Mutating a minibinder against a Collinsella DNA-binding protein

The surface covered by the binder ran across a helical face of the target and onto the neighbouring strands and loops. It mixed exposed arginines with small hydrophobic side chains and a tryptophan. The target was a DNA-binding protein from Collinsella, possibly a single domain of it, and the binder was a helical minibinder of 92 residues.

Target sequence: MCTQEHLDELRKAANEGRYSDIPNPLTAPEAAAIARRSRVTIARACQSGQLKASNTGTRWNVNRDSLLAYAGLI

Starting binder: SNEEELREVREALDDLDGLEGILNGGPLGFVADTLIDIARRMGLSEDDAIRLARAVENASSERELRRIKRELRAVTNRIRREVRRRLRALNQ

Predicted starting complex, target first:
């Protein structure tokens, strides 16, 4: 589920250090909201291996802890 | 404001340029979803991107996926042209 309210809640949890409230894995929109980057930037990082991610066949499953480290939050 | 609109248009163009790299090996559902988002933000028709998102979900062969990929690249190029047209209008 990827409503703006959901994305805003994830970004807030990340900023407040409430990492247990952040699901694993993340969708690309969720990862983008937390990292404050565009979805395309997240996708490039997934492709290059800078972010740990797997392909569901059509979309990315982004590893939460990898995303938090990428964003400099851990 | 005109400054905020210019920023949004430039961001959309950067995203469209980045999608070219994703099209070469990335998940096509992500590409379609991103085109829907860009089209919505730019006030452009979402119909082709939505149709292709559905086609990705229903694809059952490599031949279908290659066709969908080609169509997604065409839609990306058309949206880029529309967004560039808007950029030129804002810069007058």
């Amino acid at each position: 589920m990827c409503t703006q309210e959901h994305l805003d809640e994830l970004r807030k949890a990340a900023n407040e250090g409430r990492y247990s409230d952040i699901p694993n894995p993340l969708t690309a929109p969720e990862a983008a909201a937390i990292a404050r980057r565009s979805r395309v930037t997240i996708a490039r990082a997934c492709q290059s291996g800078q972010l740990k991610a797997s392909n569901t066949g059509t979309r990315w499953n982004v590893n939460r802890d990898s995303l938090l480290a990428y964003a400099g939050l851990i | 404001s005109n400054e905020e609109e210019l920023r949004e248009v430039r961001e959309a163009l950067d995203d469209l340029d980045g999608l070219e790299g994703i099209l070469n090996g990335g998940p096509l559902g992500f590409v379609a979803d991103t085109l829907i988002d860009i089209a919505r933000r730019m006030g452009l028709s979402e119909d082709d991107a939505i149709r292709l998102a559905r086609a990705v979900e229903n694809a059952s062969s490599e031949r279908e996926l290659r066709r969908i990929k080609r169509e997604l690249r065409a839609v990306t190029n058309r949206i880029r042209r529309e967004v560039r047209r808007r950029l030129r209008a804002l810069n007058q």

Every structure and effect here was computed, not measured, with a predicted interface score deciding each outcome. Each mutant was built on the best design so far, called the working design, and compared with it. All mutations were in the binder.

1. The first mutant changed A to L at position 53, in the third helix, where alanine had no steady contact with the target. The two designs were about level by the score. Leucine found no steady contact either, so the extra bulk probably lay outside the interface. The starting binder remained the working design.

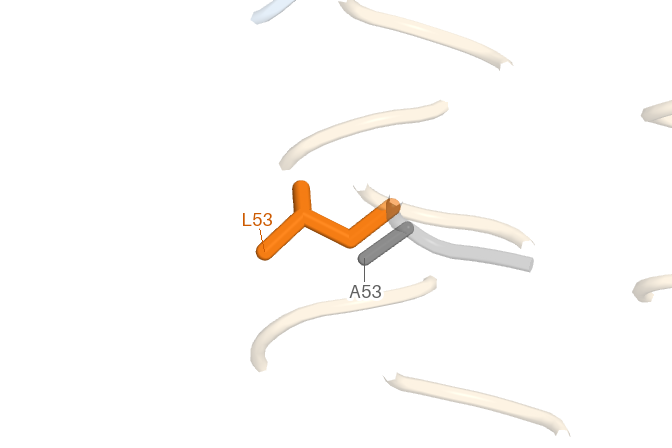
The site of A to L at position 53, with no target residue near enough to draw; close-ups show old side chains in gray, new ones in orange and target residues in blue. These views use one predicted model apiece and draw its polar contacts as dashes; the text counts only contacts that most of the models share.

2. Two mutations came together in the first helix: D to S at position 17 and L to I at position 19. D17 had no steady partner, while L19 rested against target V40. The mutant was inferior by the score and was dropped. S17 only grazed target R44, and I19 lost V40. Binder G25 gained a backbone hydrogen bond to target N55, but binder I22 left target Q47 and binder D37 left target R39. Isoleucine, branching close to the backbone, may have fitted less well, though neither mutation was tested alone.

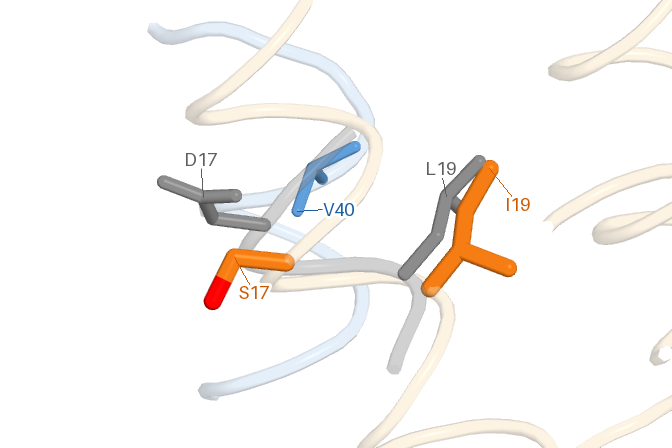
D to S at position 17 and L to I at position 19, with target V40.

3. In the second helix came G to Y at position 29 and F to N at position 30. Both old residues made backbone-to-backbone hydrogen bonds with target T58, and F30 also lay against target A28, R39, A43 and W60. By the score this pair was far inferior, and it was discarded. The binder could no longer be placed with confidence. A tyrosine ring may have crowded the close approach to T58, but the asparagine could also have contributed.

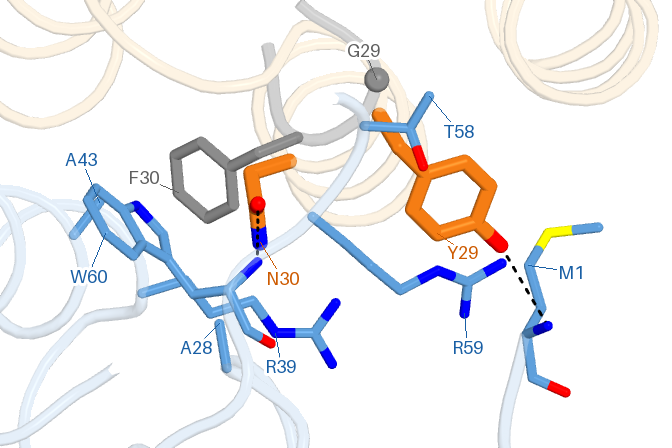
G to Y at position 29 and F to N at position 30, among target residues including R39, T58 and W60.

4. The next mutant combined G to S at position 21 with F to Y at position 30. G21 brushed target Q47, and F30 occupied the patch beside target W60. The score rated it far inferior, so the working design stood. No reliable complex emerged. Tyrosine's added hydroxyl may not have fitted where the ring sat, although the serine's share was unknown.

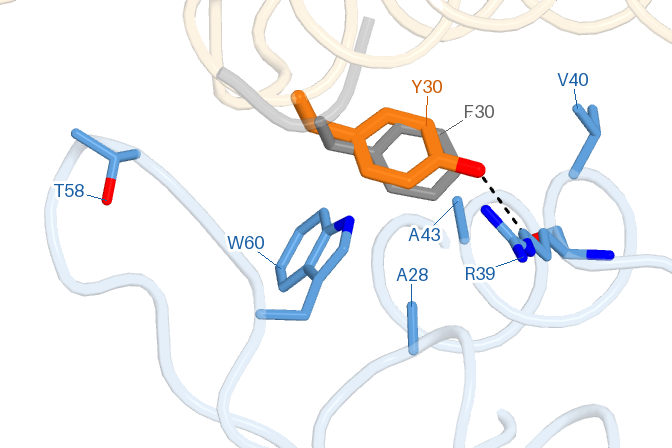
F to Y at position 30, with target A28, R39, V40, A43, T58 and W60.

5. Then came F to D at position 30 alone, removing the ring that touched target A28, R39, A43 and W60. This mutant was superior by the score and became the working design. D30 kept the backbone bond with target T58, leaned on target R59 and hydrogen-bonded to the backbone of W60. A short carboxylate is a good acceptor for a backbone NH, and here that bond apparently outweighed the lost aromatic packing.

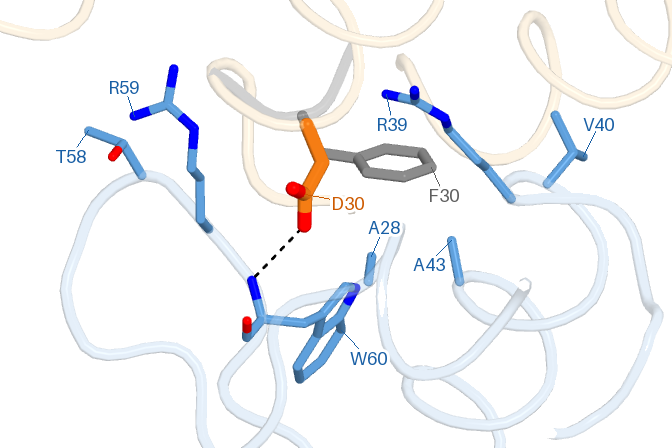
F to D at position 30, near target residues including T58, R59 and W60.

6. G to Y at position 29 was now paired with D to S at position 37. G29 was bonded to the backbone of target T58, and D37 lay along target R39. The result was far inferior by the score and was set aside. Again there was no dependable binding geometry. Both mutants containing Y29 had fared this way, which suggested that the position needed to stay small, although each carried a second mutation.

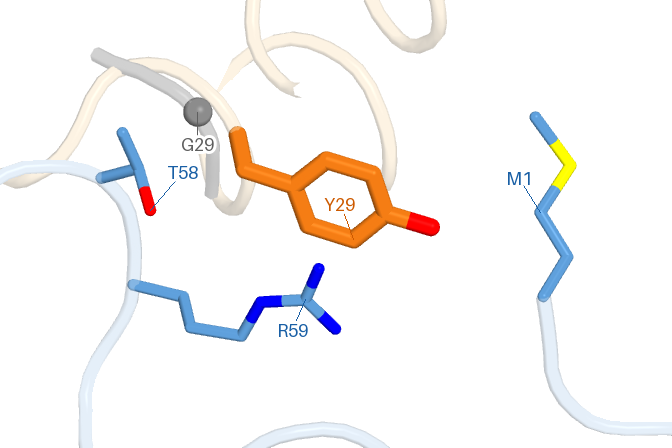
G to Y at position 29, with target M1, T58 and R59.

7. This mutant changed I to V at position 22 and T to I at position 34. I22, in the first helix, was then resting on target R44, and T34, in the second, only skimmed target R39 and V40. It proved superior by the score, and both mutations were kept. V22 settled on target A43, and I34 packed against R39 and V40. The backbones of binder G18 and G21 gained hydrogen bonds to target R44 and Q47, respectively. Valine perhaps let the helix sit closer while isoleucine filled a hydrophobic gap, but the credit belonged to the pair.

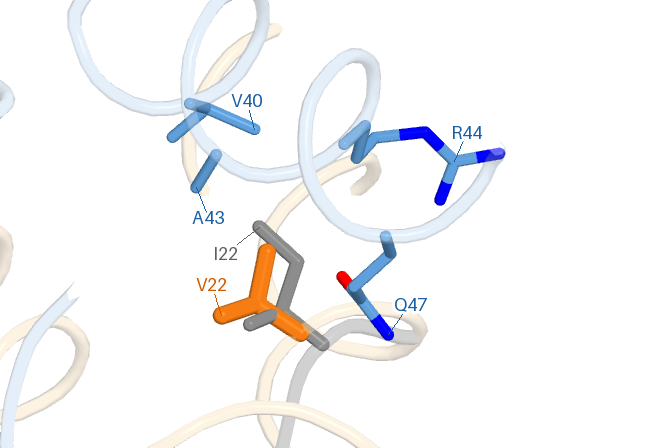
I to V at position 22, with target V40, A43, R44 and Q47.

8. Next was D to H at position 37, where the aspartate both touched target R39 and formed a salt bridge with it. The score judged histidine superior, and it joined the working design. H37 kept the packing and gave up the salt bridge. A flat ring can lie against an arginine side chain, which may have been worth more than an exposed charge pair.

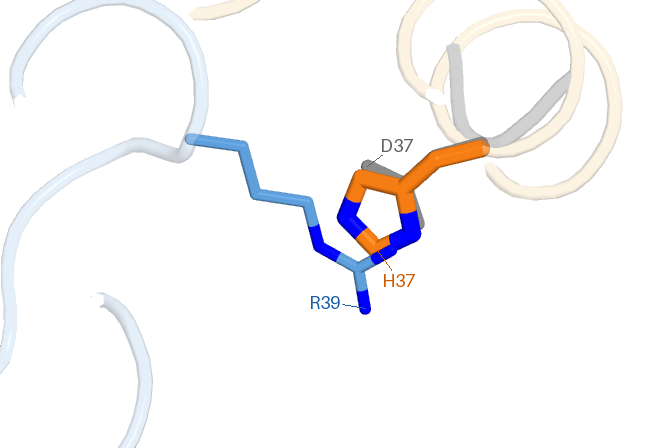
D to H at position 37, beside target R39.

9. G to L at position 18 came with D to G at position 30. G18 lightly touched target V40 and R44, while D30 engaged target T58, R59 and W60. Far inferior by the score, the mutant was abandoned. Its placement on the target was uncertain. Glycine had no side chain to bond to W60, and leucine may have crowded the first helix; either could have been responsible.

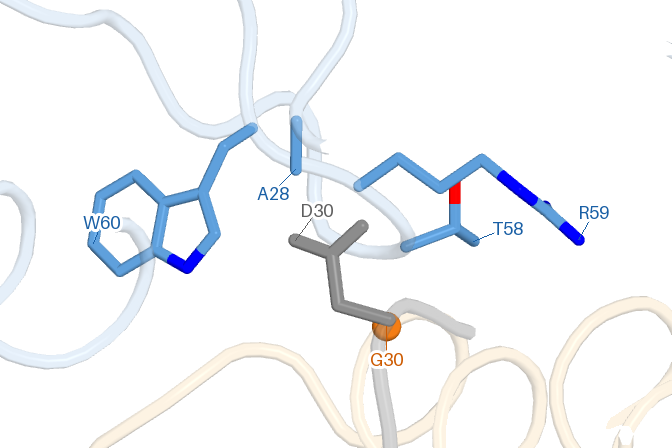
D to G at position 30, with target A28, T58, R59 and W60.

10. In the loop between the first two helices, the mutation was P to R at position 27. Proline nestled against target N55, T58, R59 and W60. Arginine was far inferior by the score, and proline stayed. R27 still touched N55, T58 and W60, and it added hydrogen bonds to N55 and the backbone of target G57, but it lost R59. Those bonds apparently could not replace a compact ring that stiffened the loop.

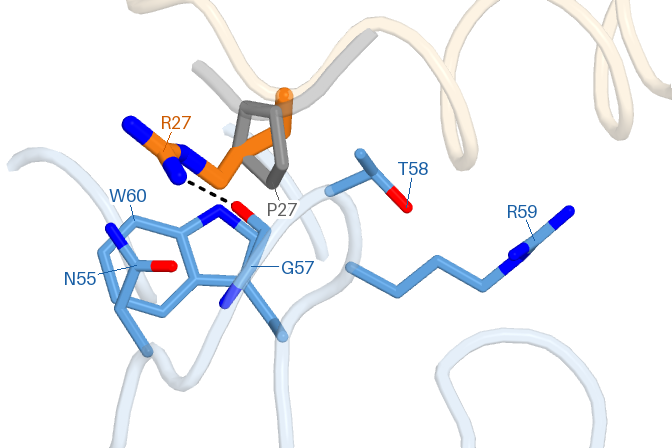
P to R at position 27, with target N55, G57, T58, R59 and W60.

11. G to E at position 21 put a side chain on a residue whose backbone was hydrogen-bonded to target Q47. The score was essentially unchanged, and glycine was retained. E21 preserved that bond and formed a salt bridge with target R44, while binder G26 gained a backbone bond to Q47. The position evidently had room, but the new polar contacts may only have repaid the cost of shedding water.

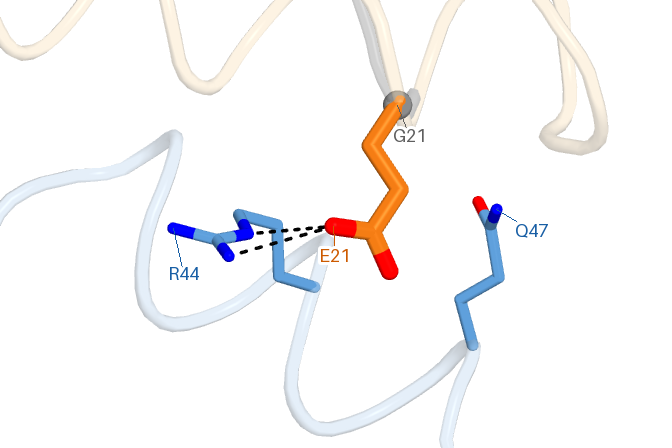
G to E at position 21, with target R44 and Q47.

12. With H to E at position 37, an acid replaced the ring lying on target R39. The score placed this mutant far inferior to the working design, which kept histidine. E37 made a salt bridge with R39 but lacked the packing, and binder D15 lost its hydrogen bond to target S38. Both acids had now trailed histidine, suggesting that covering this arginine mattered more than pairing with its charge.

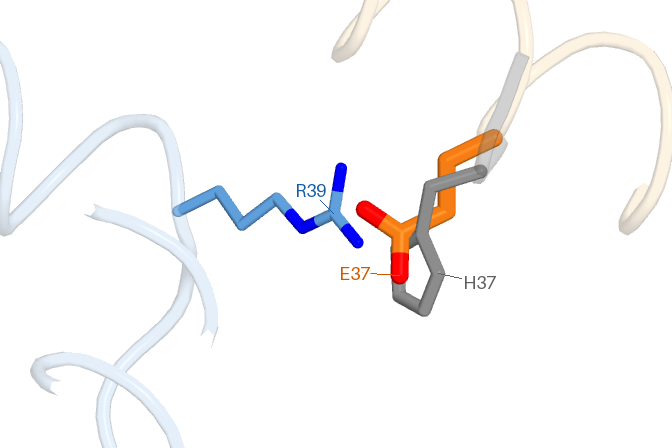
H to E at position 37, beside target R39.

13. The second helix received L to Q at position 28 and D to E at position 33. L28 made glancing contact with target T58, and D33 formed a salt bridge with target R59. The combination was far inferior by the score and was not kept. Yet Q28 still brushed T58, and E33 held the salt bridge while adding packing on R59. The contacts did not explain the loss.

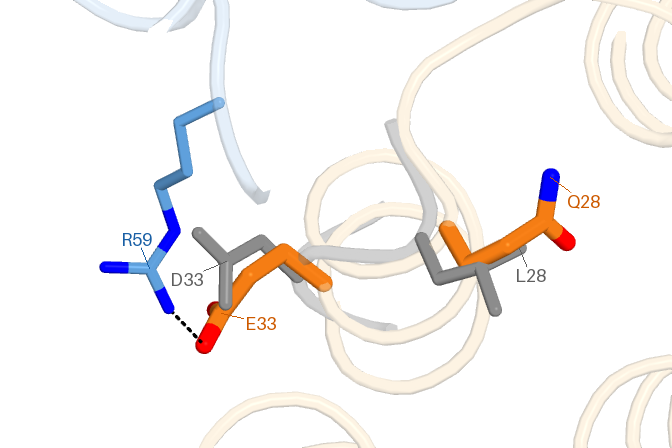
L to Q at position 28 and D to E at position 33, with target R59.

14. G to D at position 18 was tried with I to W at position 34. G18 sat just within reach of target V40 and R44, and I34 covered target R39 and V40. By the score the mutant was far inferior, and the working design was unchanged. The model offered no trustworthy arrangement of the complex. Both replacements added bulk near V40, so crowding from either was plausible.

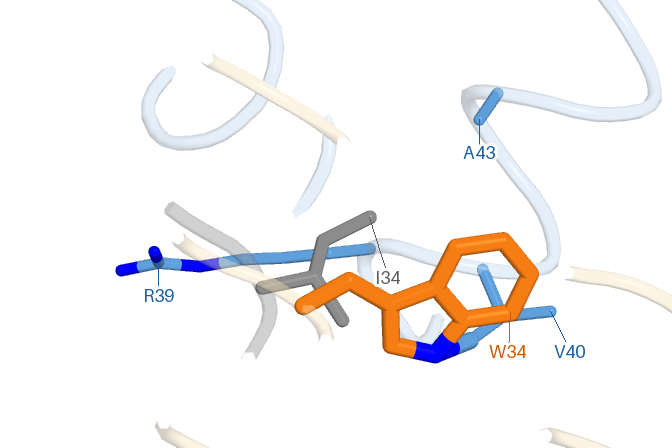
I to W at position 34, with target R39, V40 and A43.

15. A single mutation, V to P at position 22, replaced the residue resting on target A43. Proline came out far inferior by the score, so valine remained. The binder had no well-defined position on the target. Proline lacks the backbone NH that a helix uses for hydrogen bonding, and it probably distorted this end of the first helix.

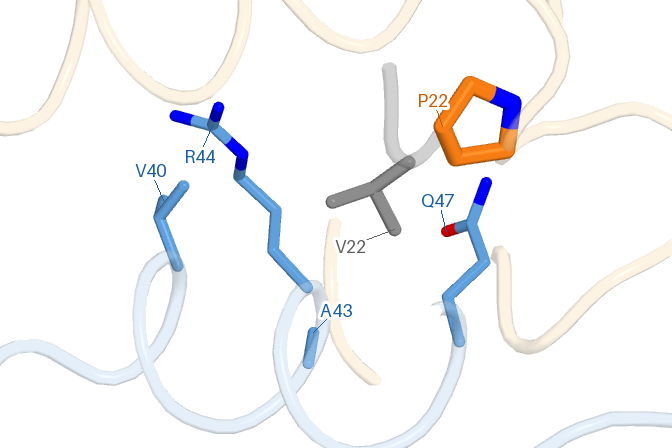
V to P at position 22, laid onto the earlier design's pose, with target V40, A43, R44 and Q47.

16. Where the first helix ran into the loop, the mutations were G to S at position 25 and G to L at position 26. Each glycine had only faint contact with target Q47. The pair scored as far inferior and was rejected. S25 packed against Q47 and L26 against target A43, but binder V22 shifted from A43 to target R44, and binder G21 lost its bond to Q47. The new side chains seemed to displace existing contacts, and the turn may have needed glycine's flexibility.

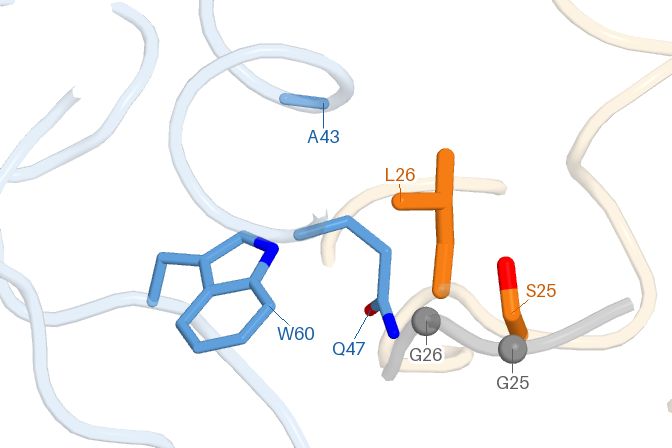
G to S at position 25 and G to L at position 26, with target A43, Q47 and W60.

17. P to D at position 27 exchanged the ring touching target N55, T58, R59 and W60 for a small acid. This was far inferior by the score, leaving proline in place. No convincing complex was predicted. Since both charges had done poorly here, proline's shape and nonpolar surface were probably what the site favored.

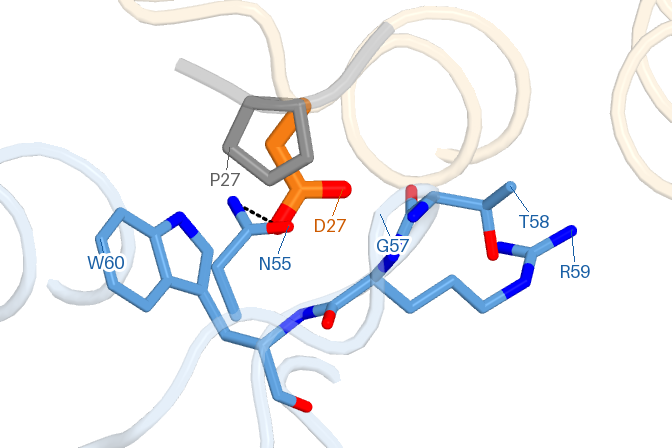
P to D at position 27, with target N55, G57, T58, R59 and W60.

18. H to F at position 37 accompanied E to S at position 57. H37 lay on target R39, and E57, in the third helix, formed a salt bridge with target R59. The mutant roughly matched the working design by the score and was not adopted. F37 still packed on R39, while S57 scarcely reached R59. Another ring thus seemed acceptable and the salt bridge dispensable, unless a gain from one mutation masked a loss from the other.

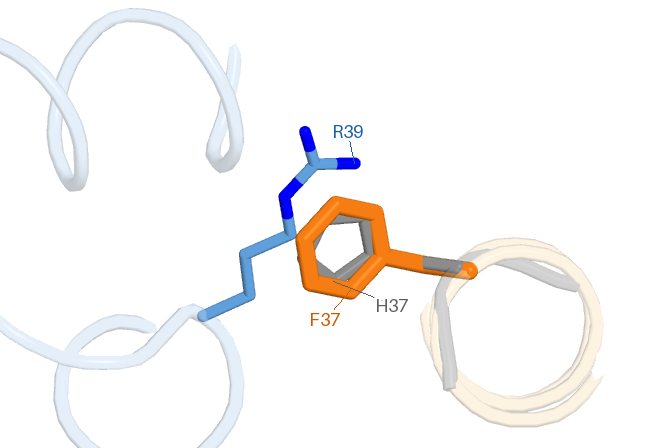
H to F at position 37, beside target R39.

19. In the first helix came D to N at position 15 and G to A at position 18. D15 hydrogen-bonded to target S38 and touched target V40, while G18 grazed V40 and target R44. The score found the mutant far inferior, and it was not carried forward. N15 kept V40 but lost S38; A18 packed on V40 and made a backbone bond to R44. The neutral amide may have been a poorer partner for serine, or even a methyl at position 18 may have shifted the helix.

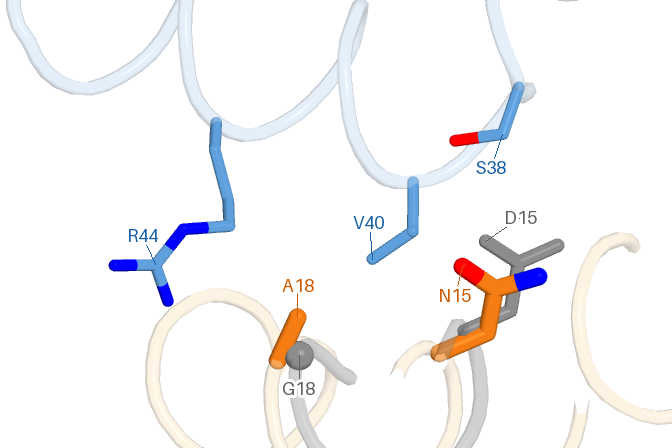
D to N at position 15 and G to A at position 18, with target S38, V40 and R44.

The best design overall was mutant 8, far superior to the start by the score and with a confidently predicted interface. It carried I to V at position 22, F to D at position 30, T to I at position 34 and D to H at position 37.

Final binder: SNEEELREVREALDDLDGLEGVLNGGPLGDVADILIHIARRMGLSEDDAIRLARAVENASSERELRRIKRELRAVTNRIRREVRRRLRALNQ

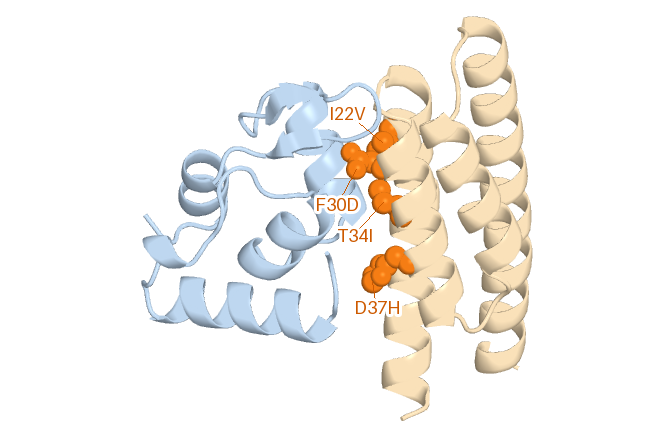
The final complex, with the target in pale blue, the binder in pale orange and the side chains that differ from the start as orange spheres.

What the predictions favored was a close fit against the target's stretch from N55 to W60. In the binder, that meant proline at 27, glycine at 29 for backbone contact with target T58, and aspartate at 30 to bond to the backbone of target W60. Binder D33 paired with target R59, as did the possibly dispensable E57, and binder V56 rested on T58.

On the target's helical face, they favored modest hydrophobic side chains, with binder V22 on target A43 and binder I34 on target R39 and V40. They also favored a ring at binder position 37 against R39, and binder D15 bonded to target S38.

The choices to avoid were charged residues at binder position 27, proline at 22 and acids at 37. Less certainly, since the mutations came in pairs, they included large rings at 29 or 34 and replacements for the glycines at 18, 25 and 26. Although this surface was rich in arginine, an added salt bridge did not by itself improve predicted binding.